The target is a DUF4296 domain-containing protein from Protochlamydia, and the sequence used may represent one domain of it. The site is almost entirely helical, with a mixture of hydrophobic, polar and charged side chains.

Target sequence: MNRYRHVFFLIGCFLFLTSCGPKSLEDYKEEGKGITRSLIQELREIRNRDQLLASTSLLQKRFDQLVFVMIGAREFQYKYPNMESHELTLADHELSDKLRIELNRIYHIEGAKQIIEKCQEMALNRLDACEKKLSK

The binder is a nanobody (VHH), numbered sequentially along its chain rather than by an antibody scheme.

Starting design: QVQLVESGGGVVQPGRSLRLSCAASGFSVSFYDMGWYRQAPGKQRELVAYISTLFNSTRYADSVKGRFTISRDNSKNTMYLQMNSLKPEDTAVYYCARVEFGSDEAAYWGQGTQVTVSS

Folding the sequences together gives this model.
């Protein structure tokens, strides 16, 4: 079943995150969670439009980092299709909920939708390009 | 060009089932966060079901938990909402959406499909 969205990696950035087992997809998942925790902390500092505008470069960097991990994991699964993937833990669900809460709060700031969409634009374009490449 | 086209709506009796489909073009449903939303007459649009790419997880509004199931078929580039045990309060226009990464905020909407549950 197609659940590839939980793992990512960057083209040309083959950092071997070794683990004590055969599950290197877990390494990408842990990297993505680390970036997500940083993003959550940074979003919590944004309380108004001026603070959001001041944070756009940082937010763009975080979305780029997350998509790079997503792409890396996707390419890893393409190369090693029989590799097991793990179900999400309770802690993974809690992290997802925290991110969603902060982003939803920020989306209620005036004009935030356009600002956040701009921050994500390059990252999402890379994701689309990866999907086209791997679907050939 | 991102496009989302809903289908499968209709008029059904309480207790029956419907499956809604959202055919996507211009992007892969497997890479993006997506959701089903609904808007009843005179009410604000509300999230019904959500599927997260980053966390490979689903989330449901309390009013539909246990009755509705969101899913995707990547080979058809289509998202589904299986709606069981339908109630009159489920009557609404249902919209599929590609959602802003990590949030409930929609970036692109479909045109909507009407679901009416009445005797």

Every structure and binding outcome here comes from computed models of the complex, not from measurement. Each trial edits the baseline, meaning the best design so far, and is compared with it.

## Trial 1: Position 31

The edit is Phe31 to Thr in CDR1, where the ring rests against target Arg74, Leu127, Cys130 and Glu131. Predicted binding gets much better, and this variant becomes the baseline.

The binder shifts, and Thr31 touches target Leu127 and hydrogen-bonds to Asp128. That aspartate also gains a bond to binder Ser28's backbone while losing one to binder Tyr32. A small hydroxyl-bearing residue probably suits this acidic spot better than a ring.

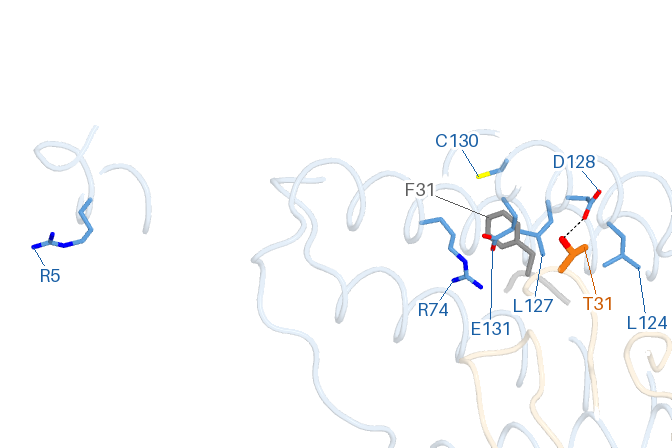
Phe31 to Thr, with the old side chain gray, the new one orange, and target residues including Arg74, Leu127 and Asp128 blue. Each close-up shows one of several predicted models, with close polar atoms joined by dashes; some don't hold up in repeat predictions, and the text doesn't count them.

## Trial 2: Position 100

Glu100 to Leu removes a CDR3 acid lying near the target's like-charged Glu117. With leucine in place, modelled binding falls.

Leu100 contacts target Tyr107, Lys113 and Glu117, but binder Thr31 loses its hydrogen bond. Relieving repulsion may not compensate for that loss and for placing a hydrocarbon among polar groups.

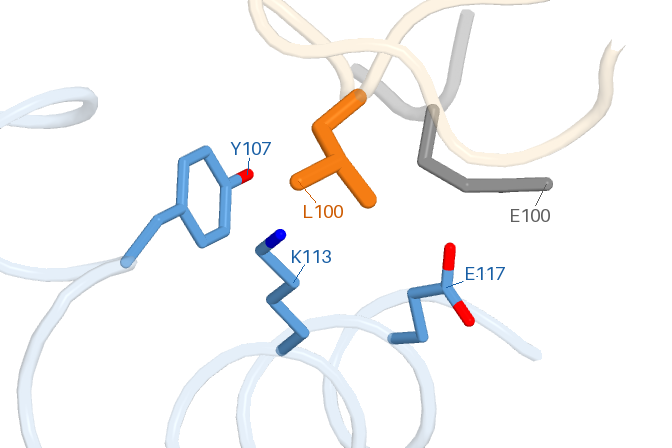
Glu100 to Leu, with target Tyr107, Lys113 and Glu117.

## Trial 3: Position 54

Leu54 to Glu replaces a CDR2 side chain touching target Met70 and Ser96. This variant is expected to bind far less avidly than the baseline.

No reliable pose emerges. One plausible cause is the cost of burying a charge beside methionine.

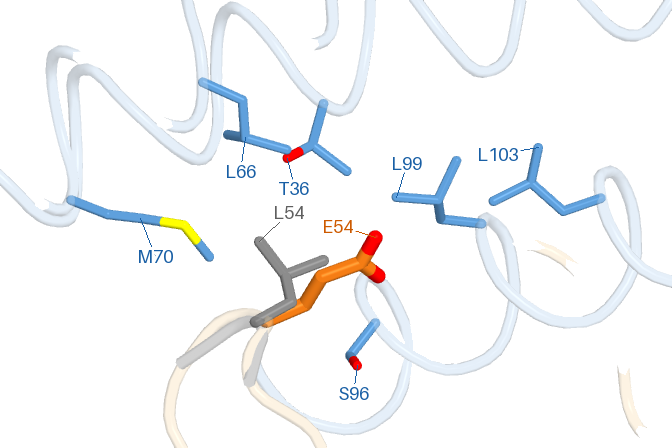
Leu54 to Glu, overlaid on the baseline pose, with target Leu66, Met70 and Ser96.

## Trial 4: Positions 101 and 104

Phe101 to Asn comes with Asp104 to Tyr. The phenylalanine nestles among target Phe63, Leu99, Leu103 and Gln120, and the aspartate hydrogen-bonds to target Asn104. In short, the prediction is much worse binding.

The binder cannot be placed with confidence. Losing a hydrophobic anchor could explain this, but the two edits' effects cannot be separated.

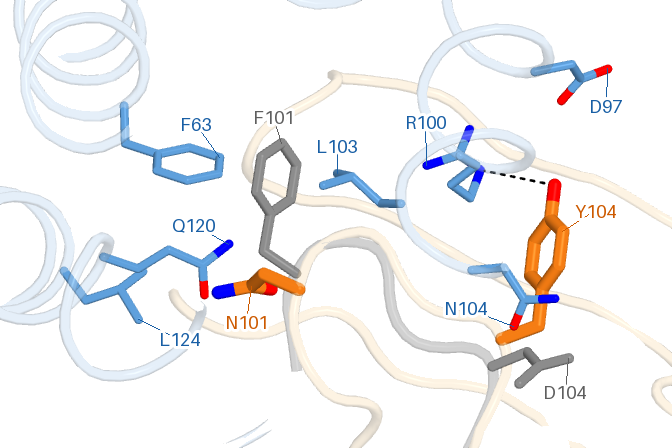
Phe101 to Asn and Asp104 to Tyr, with target Phe63, Leu103 and Asn104.

## Trial 5: Positions 101 and 102

Phe101 to Leu replaces the same ring, while Gly102 to Phe enlarges a residue whose backbone bonds to that of target Asn104. For this pair, computed binding gets much worse.

Phe102 takes over the patch at target Phe63, Leu66, Leu99 and Leu103, leaving binder Leu101 against target Gln120 and Leu124. A ring supplied from the neighboring position seems a poor substitute, perhaps because the loop needs glycine's flexibility.

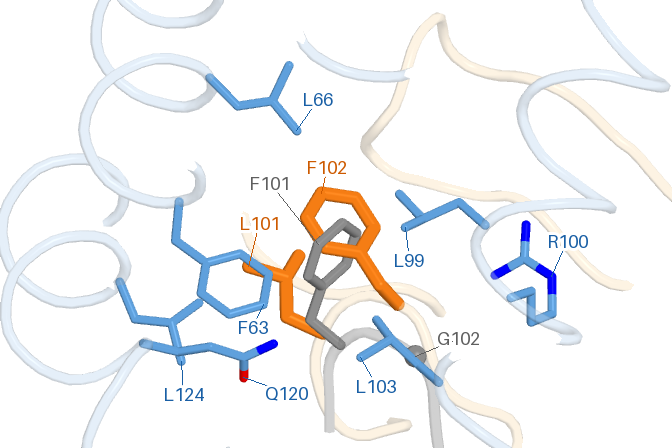
Phe101 to Leu and Gly102 to Phe, with target Phe63, Leu99 and Gln120.

## Trial 6: Positions 102 and 103

Gly102 to Leu alters that glycine again, and Ser103 to Tyr replaces a contact with target Tyr107. With both in place, predicted binding falls sharply.

There is no dependable pose to inspect, though two larger side chains may crowd CDR3 out of the site.

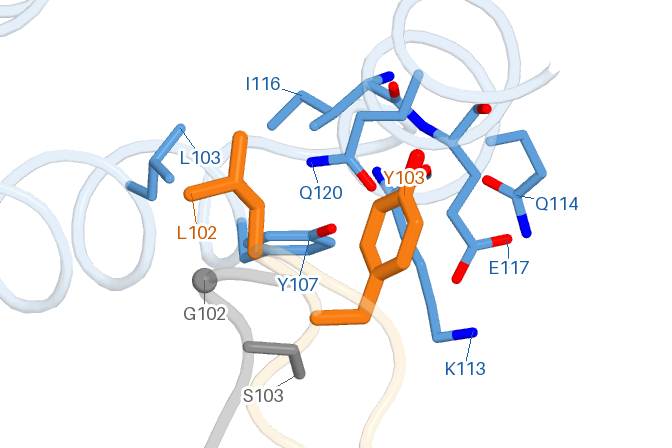
Gly102 to Leu and Ser103 to Tyr, overlaid on the baseline pose, with target Leu103 and Tyr107.

## Trial 7: Positions 55 and 102

Phe55 to Tyr accompanies Gly102 to Glu. The phenylalanine lies against target Lys29, Gly32, Lys33 and Leu88, and the glycine bonds to target Asn104. The variant is predicted to bind far less avidly than the baseline.

In a shifted pose, Tyr55 hydrogen-bonds to target Thr36, while Glu102 bonds to target Ser96 and touches Leu99. Binder Ser28 loses its backbone bond. Replacing glycine may be the problem, although neither edit is isolated.

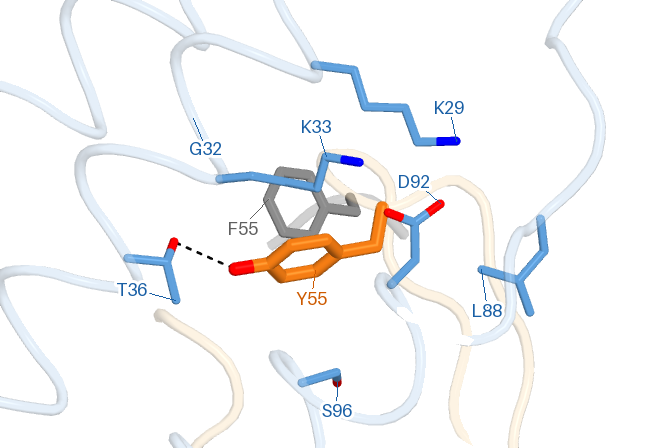
Phe55 to Tyr, with target Lys29, Thr36, Leu88 and Ser96.

## Trial 8: Position 31

Thr31 to Arg replaces the residue that touches target Leu127 and bonds to Asp128. The short version: much worse predicted binding.

The model finds no convincing pose. Arginine could in principle pair with the nearby acids, but is probably too long for this space.

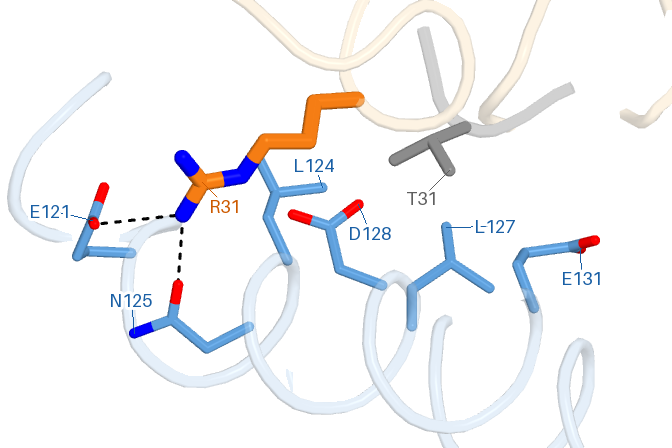
Thr31 to Arg, with target Leu127, Asp128 and Glu131.

## Trial 9: Positions 54 and 100

Leu54 to Thr shortens the side chain touching target Met70 and Ser96, and Glu100 to Asn removes the charge near target Glu117. Here modelled binding gets better, and both edits enter the baseline.

Asn100 hydrogen-bonds to target Tyr107 and Glu117, whereas Thr54 only grazes target Met70. Binder Ser28 and Ser30 also gain hydrogen bonds. Exchanging repulsion for polar pairing is a plausible reason, though the credit belongs to the pair.

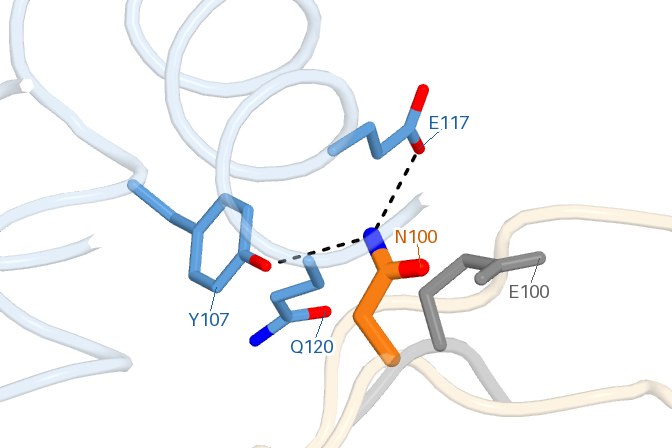
Glu100 to Asn, with target Tyr107, Glu117 and Gln120.

## Trial 10: Positions 28, 31 and 55

The edits are Ser28 to Thr, Thr31 to Phe and Phe55 to Tyr. The first two old residues bond to target Asp128, and the third now contacts target Thr36, Ser96 and Leu99. With all three edits in place, computed binding falls.

The pose moves. Thr28 bonds to target Glu131 and Ser135, Phe31 returns to target Arg74 and its neighbors, and Tyr55 merely brushes target Leu88. The lost aspartate bonds and thinner CDR2 packing may outweigh the gains, which include a bond from binder Tyr32 to that aspartate.

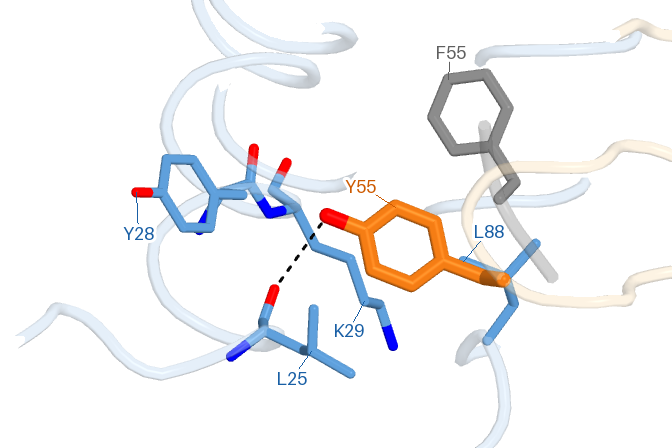
Phe55 to Tyr, with the old binder overlaid on the new pose near target Tyr28, Lys29 and Leu88.

## Trial 11: Positions 28, 54 and 55

Ser28 to Glu, Thr54 to Leu and Phe55 to Ile come together. On the target, the serine bonds to Asp128, the threonine skims Met70, and the phenylalanine meets Thr36, Ser96 and Leu99. This variant is expected to bind more avidly than the baseline, and replaces it.

Glu28 keeps the backbone bond and lies along target Asp128, Glu131 and Lys132. Leu54 reaches target Leu66, Ile55 contacts target Leu88 and Ser96, and binder Phe101 adds packing against target Met70, Gln120 and Leu124. Together, the edits probably improve the hydrophobic fit.

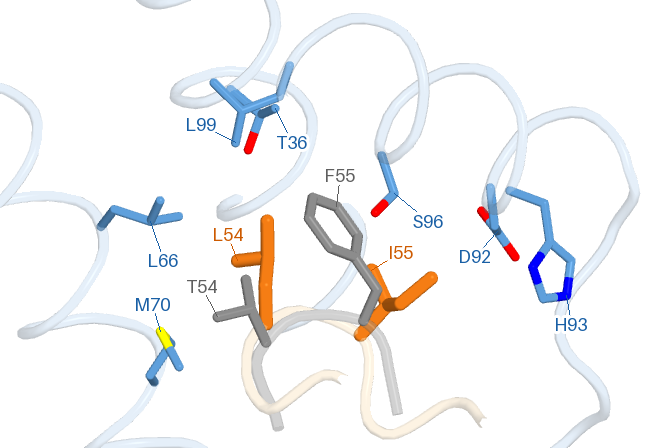
Phe55 to Ile and Thr54 to Leu, with target Leu66, Met70 and Ser96.

## Trial 12: Position 53

Thr53 to Tyr enlarges a CDR2 residue that touches target Met70 and bonds through its backbone to target Arg74. In brief, the prediction is worse binding.

Tyr53 keeps both partners, reaches target Leu127 and bonds to target Glu131. However, binder Ser30 loses its packing against that glutamate, and binder Leu54 leaves target Leu66. The ring apparently gains contacts at its neighbors' expense.

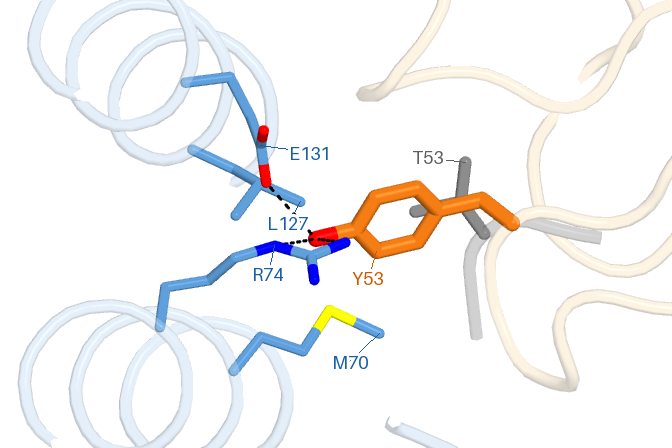
Thr53 to Tyr, with target Met70, Arg74, Leu127 and Glu131.

## Trial 13: Positions 28 and 31

Glu28 to Tyr and Thr31 to Val change two residues that hydrogen-bond to target Asp128. When it comes to this pair, predicted binding gets much worse.

Tyr28 rests on target Glu131 and Lys132, and Val31 on target Leu127, Asp128 and Glu131, but both bonds disappear. Valine resembles threonine in shape, which suggests that the hydroxyl matters, although the tyrosine may share the blame.

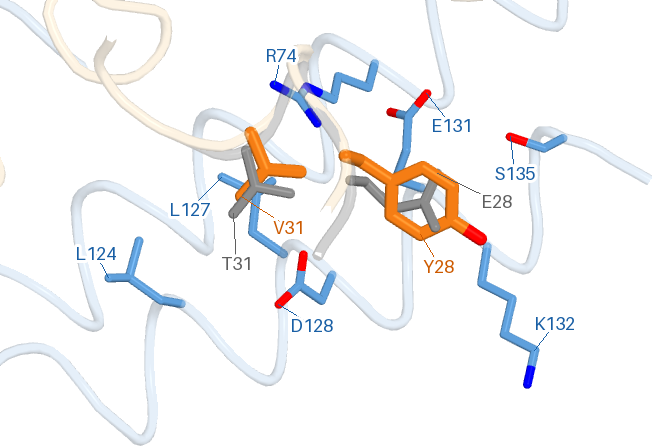
Glu28 to Tyr and Thr31 to Val, with target Asp128, Glu131 and Lys132.

## Trial 14: Positions 54 and 59

Leu54 to Asp changes the residue touching target Leu66, while Arg59 to Gln removes a positive charge near target Arg100. With these in place, modelled binding drops.

Neither new residue holds a consistent contact, and binder Ile55 loses target Ser96. Lost hydrophobic packing probably outweighs any relief from repulsion, in keeping with the acid in trial 3.

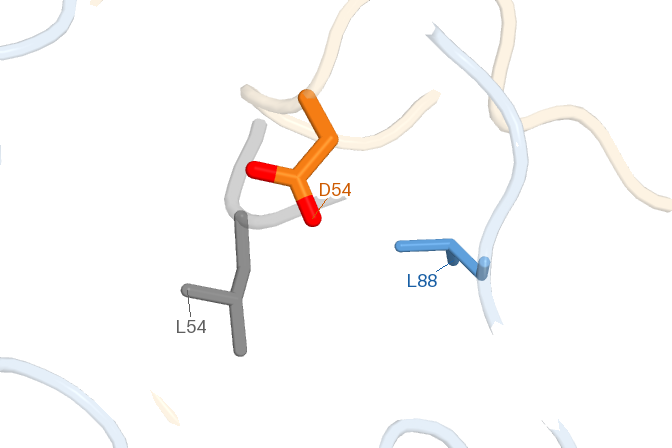
Leu54 to Asp, with the old binder overlaid on the new pose near target Leu88.

## Trial 15: Position 102

Gly102 to Trp adds a large ring system where glycine lightly touches target Leu99, Arg100 and Leu103. This binder is predicted to bind far less avidly than the baseline.

No trustworthy pose results. This single edit supports what the earlier pairs suggest: the position probably needs glycine's small size or backbone freedom.

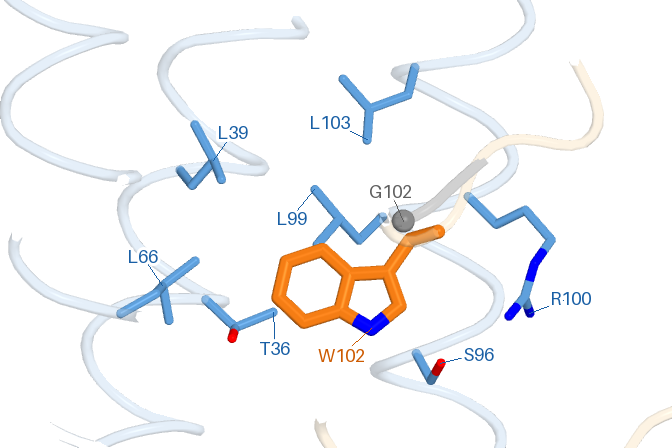
Gly102 to Trp, with target Leu99, Arg100 and Leu103.

## Trial 16: Positions 28 and 31

Glu28 to Asn and Thr31 to Tyr again replace the hydrogen-bond partners of target Asp128. The short version: much worse computed binding.

Asn28 scarcely reaches target Glu131, while Tyr31 bonds to that glutamate and leans on target Arg74 and Leu127. Binder Tyr32 picks up a bond to the aspartate, but binder Phe101 loses its backbone bond to target Gln120. Bulk at position 31 may unsettle the wider interface, though its effect is not isolated here.

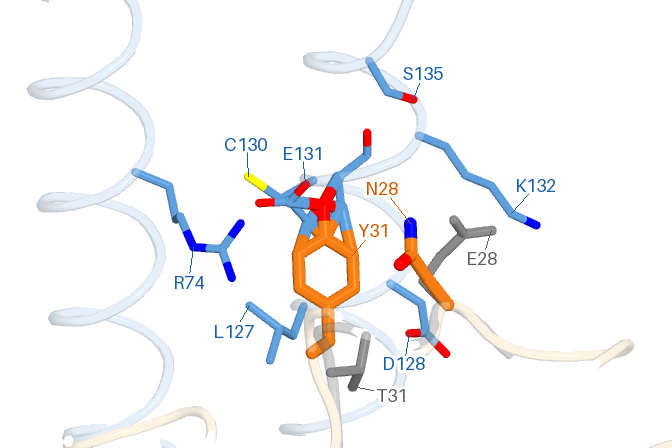
Glu28 to Asn and Thr31 to Tyr, with target Arg74, Asp128 and Glu131.

## The best design and what the target favors

The best design is the variant from trial 11, predicted to bind far better than the start and with a confidently modelled interface. It carries Ser28 to Glu, Phe31 to Thr, Phe55 to Ile and Glu100 to Asn.

Final design: QVQLVESGGGVVQPGRSLRLSCAASGFEVSTYDMGWYRQAPGKQRELVAYISTLINSTRYADSVKGRFTISRDNSKNTMYLQMNSLKPEDTAVYYCARVNFGSDEAAYWGQGTQVTVSS

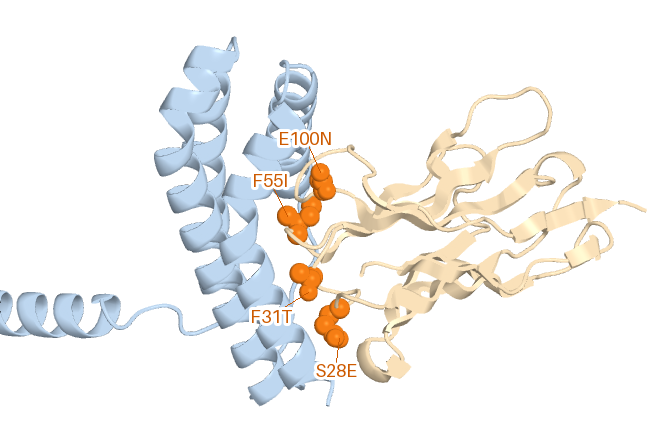
The final complex, with the target pale blue, the binder pale orange and side chains that differ from the start as orange spheres.

In CDR1, the predictions favor a small hydrogen-bond donor at position 31, facing target Asp128. Threonine there is the only improvement traced to a single edit. Binder Glu28 engages the same aspartate through its backbone.

In CDR2, they favor compact Thr53 beside target Met70, and aliphatic residues at 54 and 55 against target Leu66 and Leu88, although support for the latter pair comes from combined edits.

In CDR3, they favor a neutral polar residue at 100 for target Tyr107 and Glu117, Phe101 on the hydrophobic patch around target Phe63, and glycine at 102. Binder Asp104, never edited alone, forms a salt bridge with target Arg100 and hydrogen-bonds to target Asn104.

The predictions argue against bulk at binder positions 31 and 53, acids at 54, leucine at 100, and every replacement tried at 102. A larger side chain's extra contacts should be weighed against those it displaces elsewhere.